A binder for this ceramidase from Micrococcales faces a mixed surface: helices on which leucines and other nonpolar residues lie among arginines, lysines and acids. It has to cover the oily patches without stranding the charges beside them.

Target sequence: MVGAIVLHAALRTGSPSKRGRNDLISMGNERRVTSVPEPEPDASTAATATTQTLPESPAAELRVALFRVTRRLKQQRATADITEGQHAVLTTLCKHGAMTPGALADHERVKPPSMTRTVNALVERGFVRKSGNPDDGRQVVVELTDEGHREIVETRRRRDKWLAVQLDELTPAQRETLHQAAEILLEVAAR

Starting minibinder, 64 residues forming two helices: GLTPDQEWKNKIYTMIMVLQKFGWKELFDYQMKNAKDDKDKEQIKKDYEAMMDQIDKDEDSFML

The predicted pose of the binder on its target:
Amino acid sequence: MVGAIVLHAALRTGSPSKRGRNDLISMGNERRVTSVPEPEPDASTAATATTQTLPESPAAELRVALFRVTRRLKQQRATADITEGQHAVLTTLCKHGAMTPGALADHERVKPPSMTRTVNALVERGFVRKSGNPDDGRQVVVELTDEGHREIVETRRRRDKWLAVQLDELTPAQRETLHQAAEILLEVAAR
Amino acid sequence: GLTPDQEWKNKIYTMIMVLQKFGWKELFDYQMKNAKDDKDKEQIKKDYEAMMDQIDKDEDSFML
């Protein structure tokens, strides 16, 4: 919940109505951060206490802001009550084709019982189906249904719409700056 | 293929992911410099690798 609240505040501060003096994805300023409830770091987690964040820096603020934007994008699912983990299985099957539950668990970095529950929930919703492999006897393979594919396509439309609304609040100069930044970073990503 | 609007959105999604990777790399370097022992370093590496993997998965999802 904390990430969603902070992400919402960051996107509003990108408004061209002068709150947008900060950049499009500008969070981590004390004013905007103070609107985030102090959430849980789980105070009982000693590992959290020993893993220190950087001292305050522009890179740390940018990392937090981009993480928050990413959470908002993930929340733009066509079916609101499937989990991020359930949706991740759909996208993995879309990209890689049919997979065993074991391969899915490895890919998603979750334990096999957790993946079994996720797959069963997706079968119940009609987004995936299980089928047997007659050559392998007892092996089950999971694959997308047409409805699962439609869920992915509609989720892409919702994400693109949400992003377009945010970008429309920028000035033309700000949009051109983002376009140029994206082109530079695509070159970095290609190396 | 992709429509021109989808290509533009993909550029934005890639920019977000690349910038996330830069931010997490800076955090990783700081944590490695301040790690207490080899056990701490191994955990820092595992967390970093998991985050990079998750960012790649998120990018794939956004571009479908």
């Amino acid at each position: 919940m904390v990430g969603a609240i902070v992400l919402h505040a960051a996107l509003r501060t990108g408004s061209p109505s002068k709150r947008g003096r900060n950049d499009l994805i500008s969070m981590g300023n004390e004013r905007r951060v103070t609107s985030v409830p102090e959430p849980e770091p789980d105070a009982s987690t000693a590992a959290t206490a020993t893993t220190q964040t950087l001292p305050e820096s522009p890179a740390a603020e940018l990392r937090v802001a981009l993480f928050r934007v990413t959470r908002r994008l993930k929340q733009q699912r066509a079916t609101a009550d499937i989990t991020e983990g359930q949706h991740a299985v759909l996208t993995t099957l879309c990209k890689h084709g049919a997979m065993t539950p074991g391969a899915l668990a490895d890919h998603e970095r979750v334990k096999p019982p957790s993946m079994t529950r996720t797959v069963n929930a997706l079968v119940e919703r009609g987004f995936v189906r299980k089928s047997g492999n007659p050559d392998d006897g007892r092996q089950v393979v999971v694959e997308l249904t047409d409805e699962g594919h439609r869920e992915i396509v509609e989720t892409r439309r919702r994400r693109d719409k949400w992003l377009a609304v945010q970008l429309d609040e920028l000035t033309p100069a700000q949009r051109e700056t983002l376009h140029q930044a994206a082109e530079i970073l695509l070159e970095v990503a290609a190396r | 293929g992709l429509t021109p609007d989808q290509e533009w959105k993909n550029k934005i999604y890639t920019m977000i992911m690349v910038l996330q990777k830069f931010g997490w790399k800076e955090l990783f370097d700081y944590q490695m410099k301040n790690a207490k022992d080899d056990k701490d370093k191994e955990q820092i590496k595992k967390d970093y690798e998991a985050m990079m993997d998750q960012i790649d998965k998120d990018e794939d999802s956004f571009m479908l």

Every structure and outcome here is a computational prediction, and none comes from an assay. Each trial alters the best design so far, called the reference.

The first trial is K9A+W24M, both in helix 1. Binder Lys9 lies against target Asp160, Leu163 and Ala164, and Trp24 against target Arg63. With these changes, the binder is predicted to bind more avidly and becomes the reference. Both smaller side chains only graze the target, while binder Gln54 gains contact with target Val2. These contacts do not readily explain the gain.

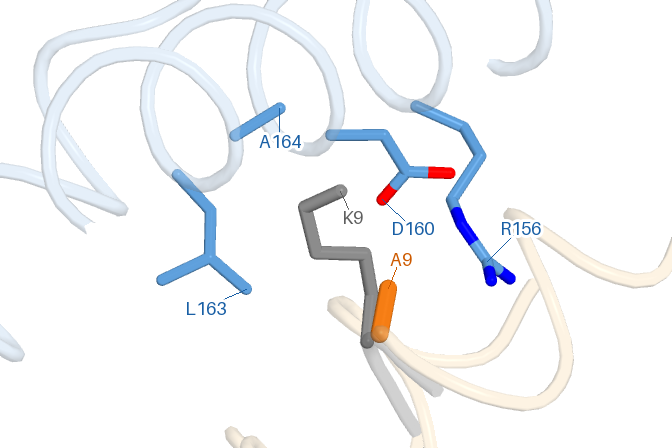
K9A beside target Arg156, Asp160 and Leu163, with the old side chain gray, the new one orange and target residues blue. These views use one predicted model apiece and draw its polar contacts as dashes; the text goes by what most predictions agree on, which may be fewer bonds.

F22I+G23L alters neighbors in helix 1, where Phe22 rests on target Val188 and Gly23 just reaches target Arg63. The variant is a stronger binder in the model, and both changes are kept. Ile22 only brushes target Leu185, but Leu23 settles against target Ala59, Leu62 and Arg63. Filling the space left by glycine plausibly outweighs some contacts lost elsewhere, though neither change is tested alone.

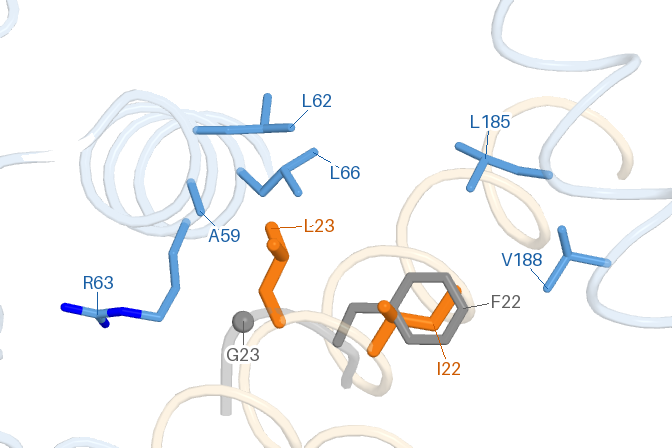
F22I+G23L among target Ala59, Leu62, Arg63, Leu185 and Val188.

Q6L+L27I replaces binder Gln6, which touches target Arg156, and Leu27, which spans target Leu54 and Arg63. When the pair is modeled, the complex is destabilized, so the reference stands. Leu6 makes only glancing contacts, Ile27 loses target Leu54, and binder Met24 slips off target Arg63. Looser packing at either site could be responsible.

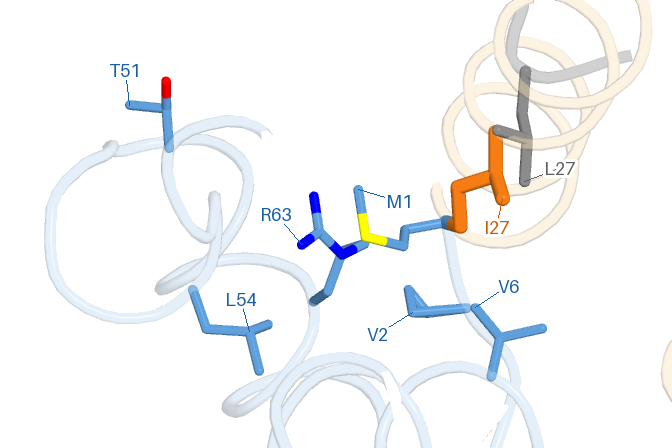
L27I near target Leu54 and Arg63.

N10Q+Y13W involves two hydrogen bonds from helix 1. Asn10 bonds to target Arg156, and Tyr13 to target Asp160 while lying against Leu73 and Leu163. The expected effect on affinity is severely detrimental, and the pair is dropped. Gln10 finds no lasting partner, and Trp13 meets target Thr70 and Leu73 but makes no bond to Asp160. Both larger side chains probably misplace their polar groups, although their shares of the loss are unknown.

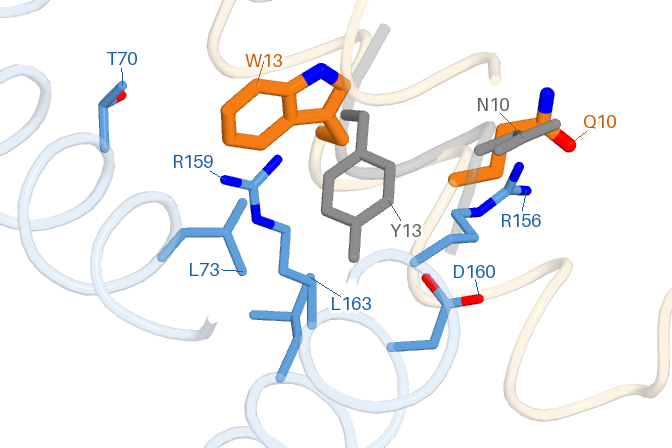
N10Q+Y13W with target Thr70, Leu73, Arg156 and Asp160.

In helix 2, E49R+K57R changes Glu49, which skims target Arg109, and Lys57, which sits near that arginine and bonds to the backbone of target His107. The variant is computed to engage the target about as strongly as the reference, which stays. Arg49 has no stable contact, and Arg57 loses the hydrogen bond while leaving like charges close together.

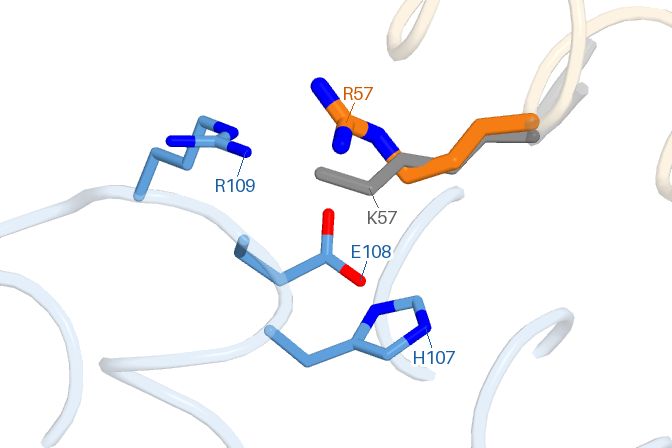
K57R beside target His107, Glu108 and Arg109.

A50E+Q54K puts charges at binder Ala50, which rests on target Arg109, and Gln54, which grazes target Lys74. For predicted binding, the pair is inconsequential and is not kept. Glu50 touches target Val2, while Lys54 forms a salt bridge with target Glu84 but sits near Lys74, so attraction and repulsion may cancel.

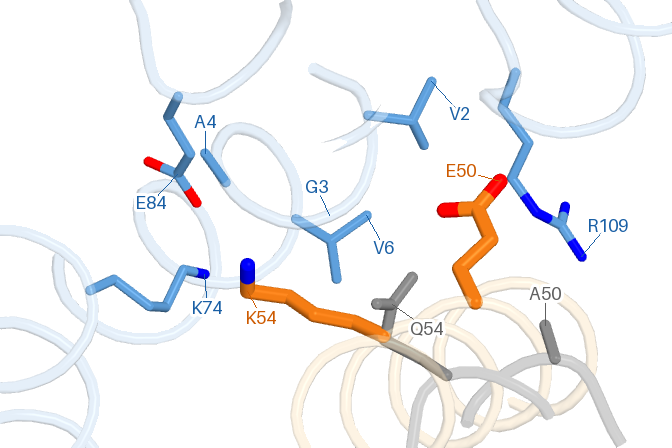
A50E+Q54K among target Val2, Lys74, Glu84 and Arg109.

K57L exchanges the binder lysine that bonds to target His107 for a nonpolar residue. With K57L, the binder is expected to bind much as before, and the reference is retained. The binder shifts on the target, and Leu57 leans on target Glu108. Relief of repulsion from target Arg109 may offset the lost bond, or that bond may simply matter little.

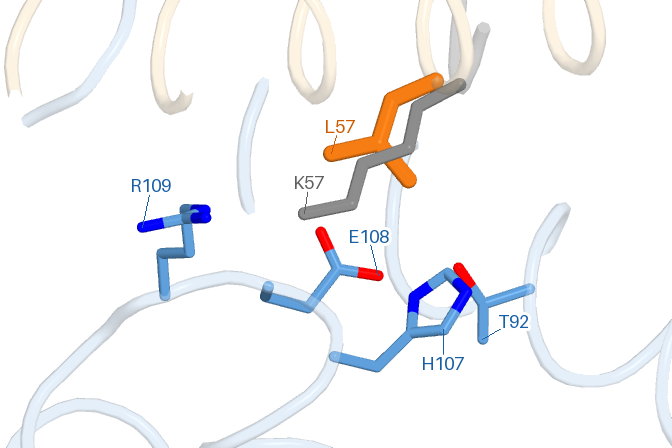
K57L near target His107, Glu108 and Arg109.

M51I changes a helix 2 methionine that has no persistent contact with the target. Set against the reference, the variant is a stronger predicted binder and is carried forward. Ile51 nestles against target Val6, Ala10 and Phe67, and binder Ile55 now reaches Phe67 too. The branched, less flexible side chain probably holds a small hydrophobic cluster together.

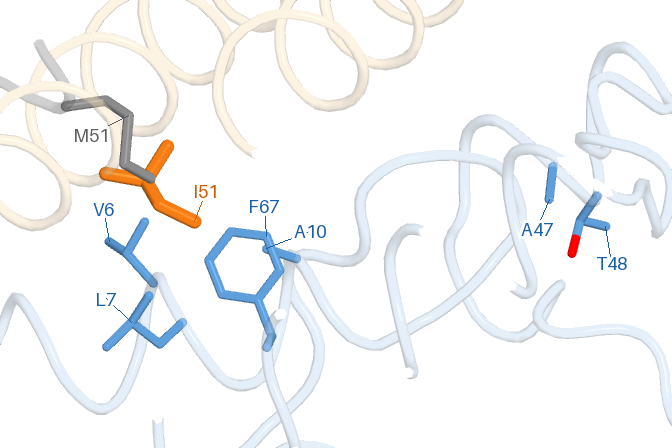
M51I with target Val6, Ala10 and Phe67.

T14V+A50I alters binder Thr14, which lies on target Leu186, and Ala50, which lies on target Arg109. The modeled complex is essentially unaffected, and neither change is adopted. Val14 keeps the same contact, suggesting that the threonine hydroxyl is dispensable, while Ile50 only skims target Val2, Val6 and Arg109.

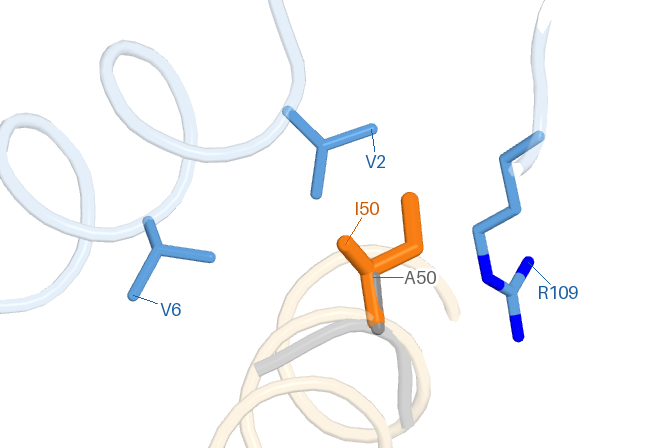
A50I near target Val2, Val6 and Arg109.

A50I is then tried alone, again replacing the alanine beside target Arg109. No appreciable effect on affinity is expected, so alanine remains. Isoleucine rests on the same arginine, and its extra bulk apparently finds nothing useful to bury.

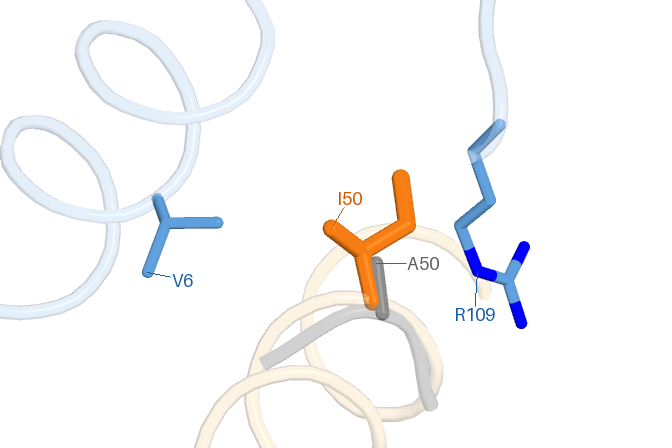
A50I beside target Val6 and Arg109.

T14V+E59Y revisits the threonine on target Leu186 and also changes binder Glu59, which lacks a steady partner. In the model, the variant engages the target about as strongly as the reference and is set aside. Val14 again meets target Leu186, and Tyr59 makes no lasting contact, so its ring probably adds little.

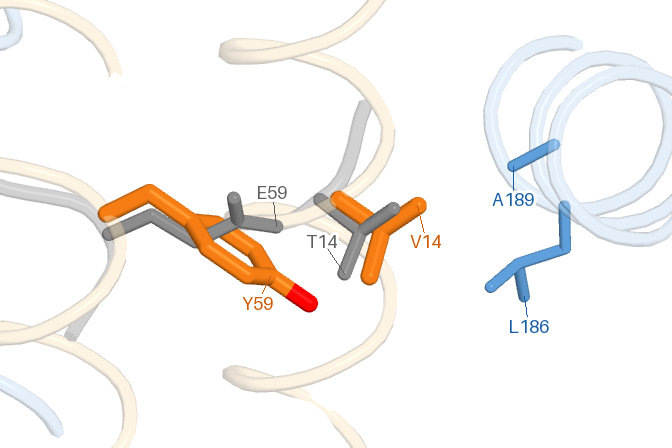
T14V+E59Y with target Leu186 and Ala189.

D53Q neutralizes binder Asp53, which forms a salt bridge with target Arg109. For computed binding, the change makes little difference, and the reference holds. Gln53 hydrogen-bonds to target Arg109 and the His107 backbone, while binder Lys57 pairs with target Glu108. One polar network seems to substitute for another.

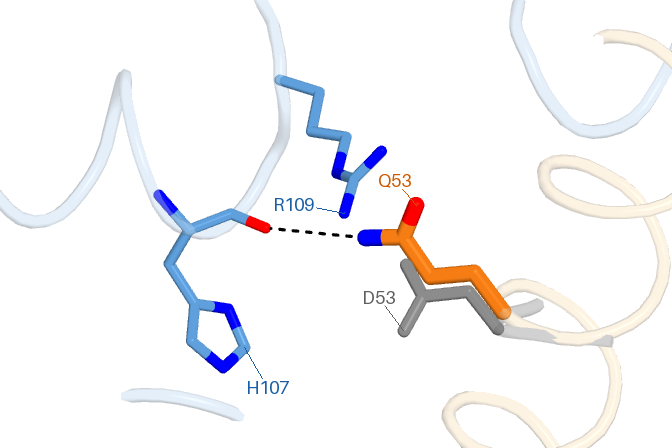
D53Q beside target His107 and Arg109.

Y13R+K39R replaces binder Tyr13, with its contacts to target Leu73, Leu163 and Asp160, and Lys39, which has no regular partner. The binder is predicted to bind far less avidly, and the changes are discarded. No reliable bound arrangement emerges, so new contacts cannot be assigned. A charge forced between the target leucines is the likelier cause, though Y13R is not isolated.

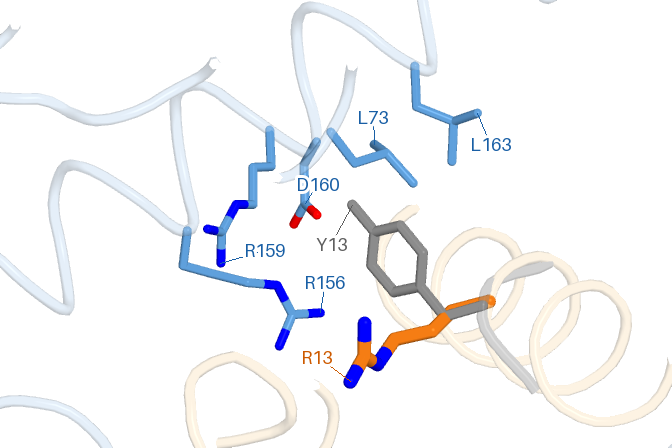
Y13R, overlaid on the reference's bound position, with target Leu73, Asp160 and Leu163.

E26W+L64I changes binder Glu26, which brushes target Ala59, and the terminal Leu64, which sits against target Thr91, Cys94 and Ile152. The variant is a roughly equivalent binder by prediction and is not retained. Ile64 preserves those contacts, and Trp26 lies on target Ala59, perhaps too peripherally to help.

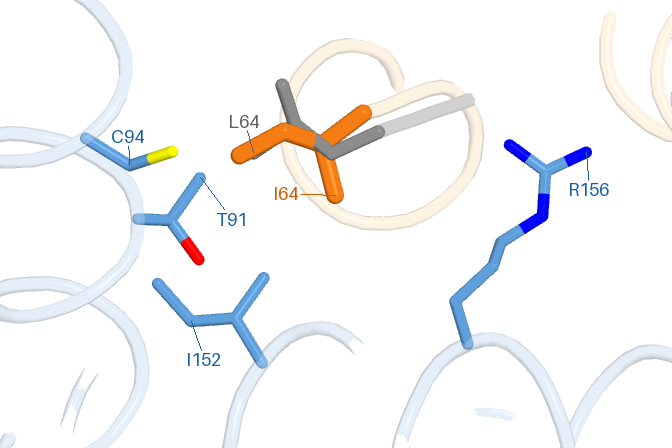
L64I among target Thr91, Cys94 and Ile152.

V18I+I51M alters binder Val18, on target Leu185 and Ala189, and Ile51, on target Val6, Ala10 and Phe67. When it is modeled, the complex is destabilized, and the reference stays. Ile18 keeps valine's partners, but Met51 disengages and binder Ile55 loses target Phe67. Since M51I alone was favorable, its reversal probably explains the loss.

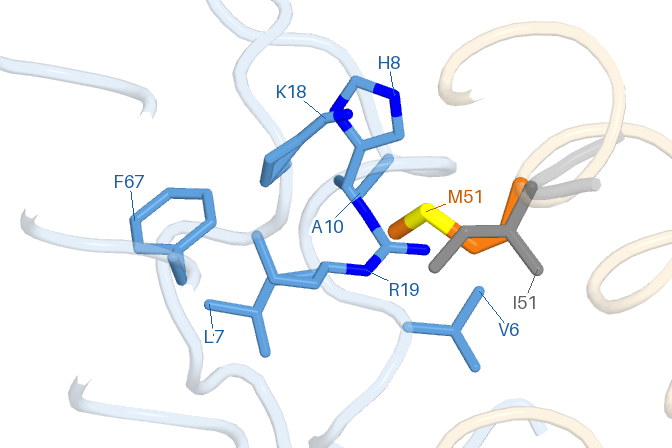
I51M with target Val6, Ala10 and Phe67.

The best design overall carries K9A+F22I+G23L+W24M+M51I and is predicted to bind far better than the starting one.

Its sequence: GLTPDQEWANKIYTMIMVLQKILMKELFDYQMKNAKDDKDKEQIKKDYEAIMDQIDKDEDSFML

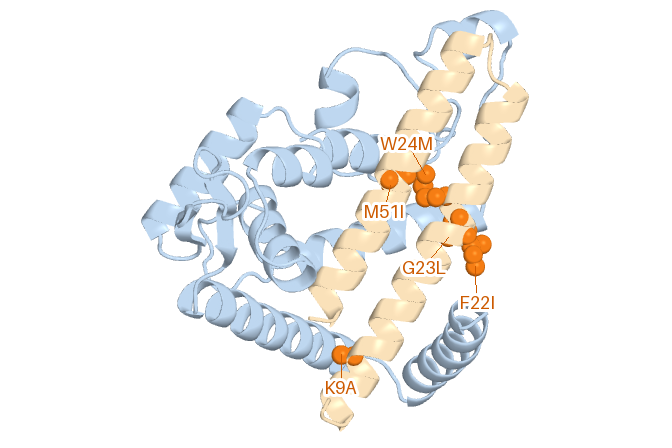
The whole final complex, with the target pale blue, the binder pale orange and changed side chains as orange spheres.

The predictions favor a nonpolar face on helix 1, where Ile12, Met15, Ile16, Val18 and Leu19 cover target leucines and Leu23 and Leu27 extend the packing around target Arg63. Alongside it, they favor keeping binder Asn10 and Tyr13, which hydrogen-bond to target Arg156 and Asp160. On helix 2, the clearest preference is for isoleucine over methionine at position 51, against target Val6, Ala10 and Phe67. Binder Asp58 and Asp60 pair with target Lys74 and Lys95, and Phe62 covers target Thr70 and Leu73, although no trial tests these three.

Binder positions 14, 50, 53, 57 and 64 tolerate the substitutions tried without predicted gain. The changes to avoid, each seen only as part of a pair, are those that disturb the hydrogen bonds at positions 10 and 13, put a charge at 13, or loosen the packing at 6 and 27.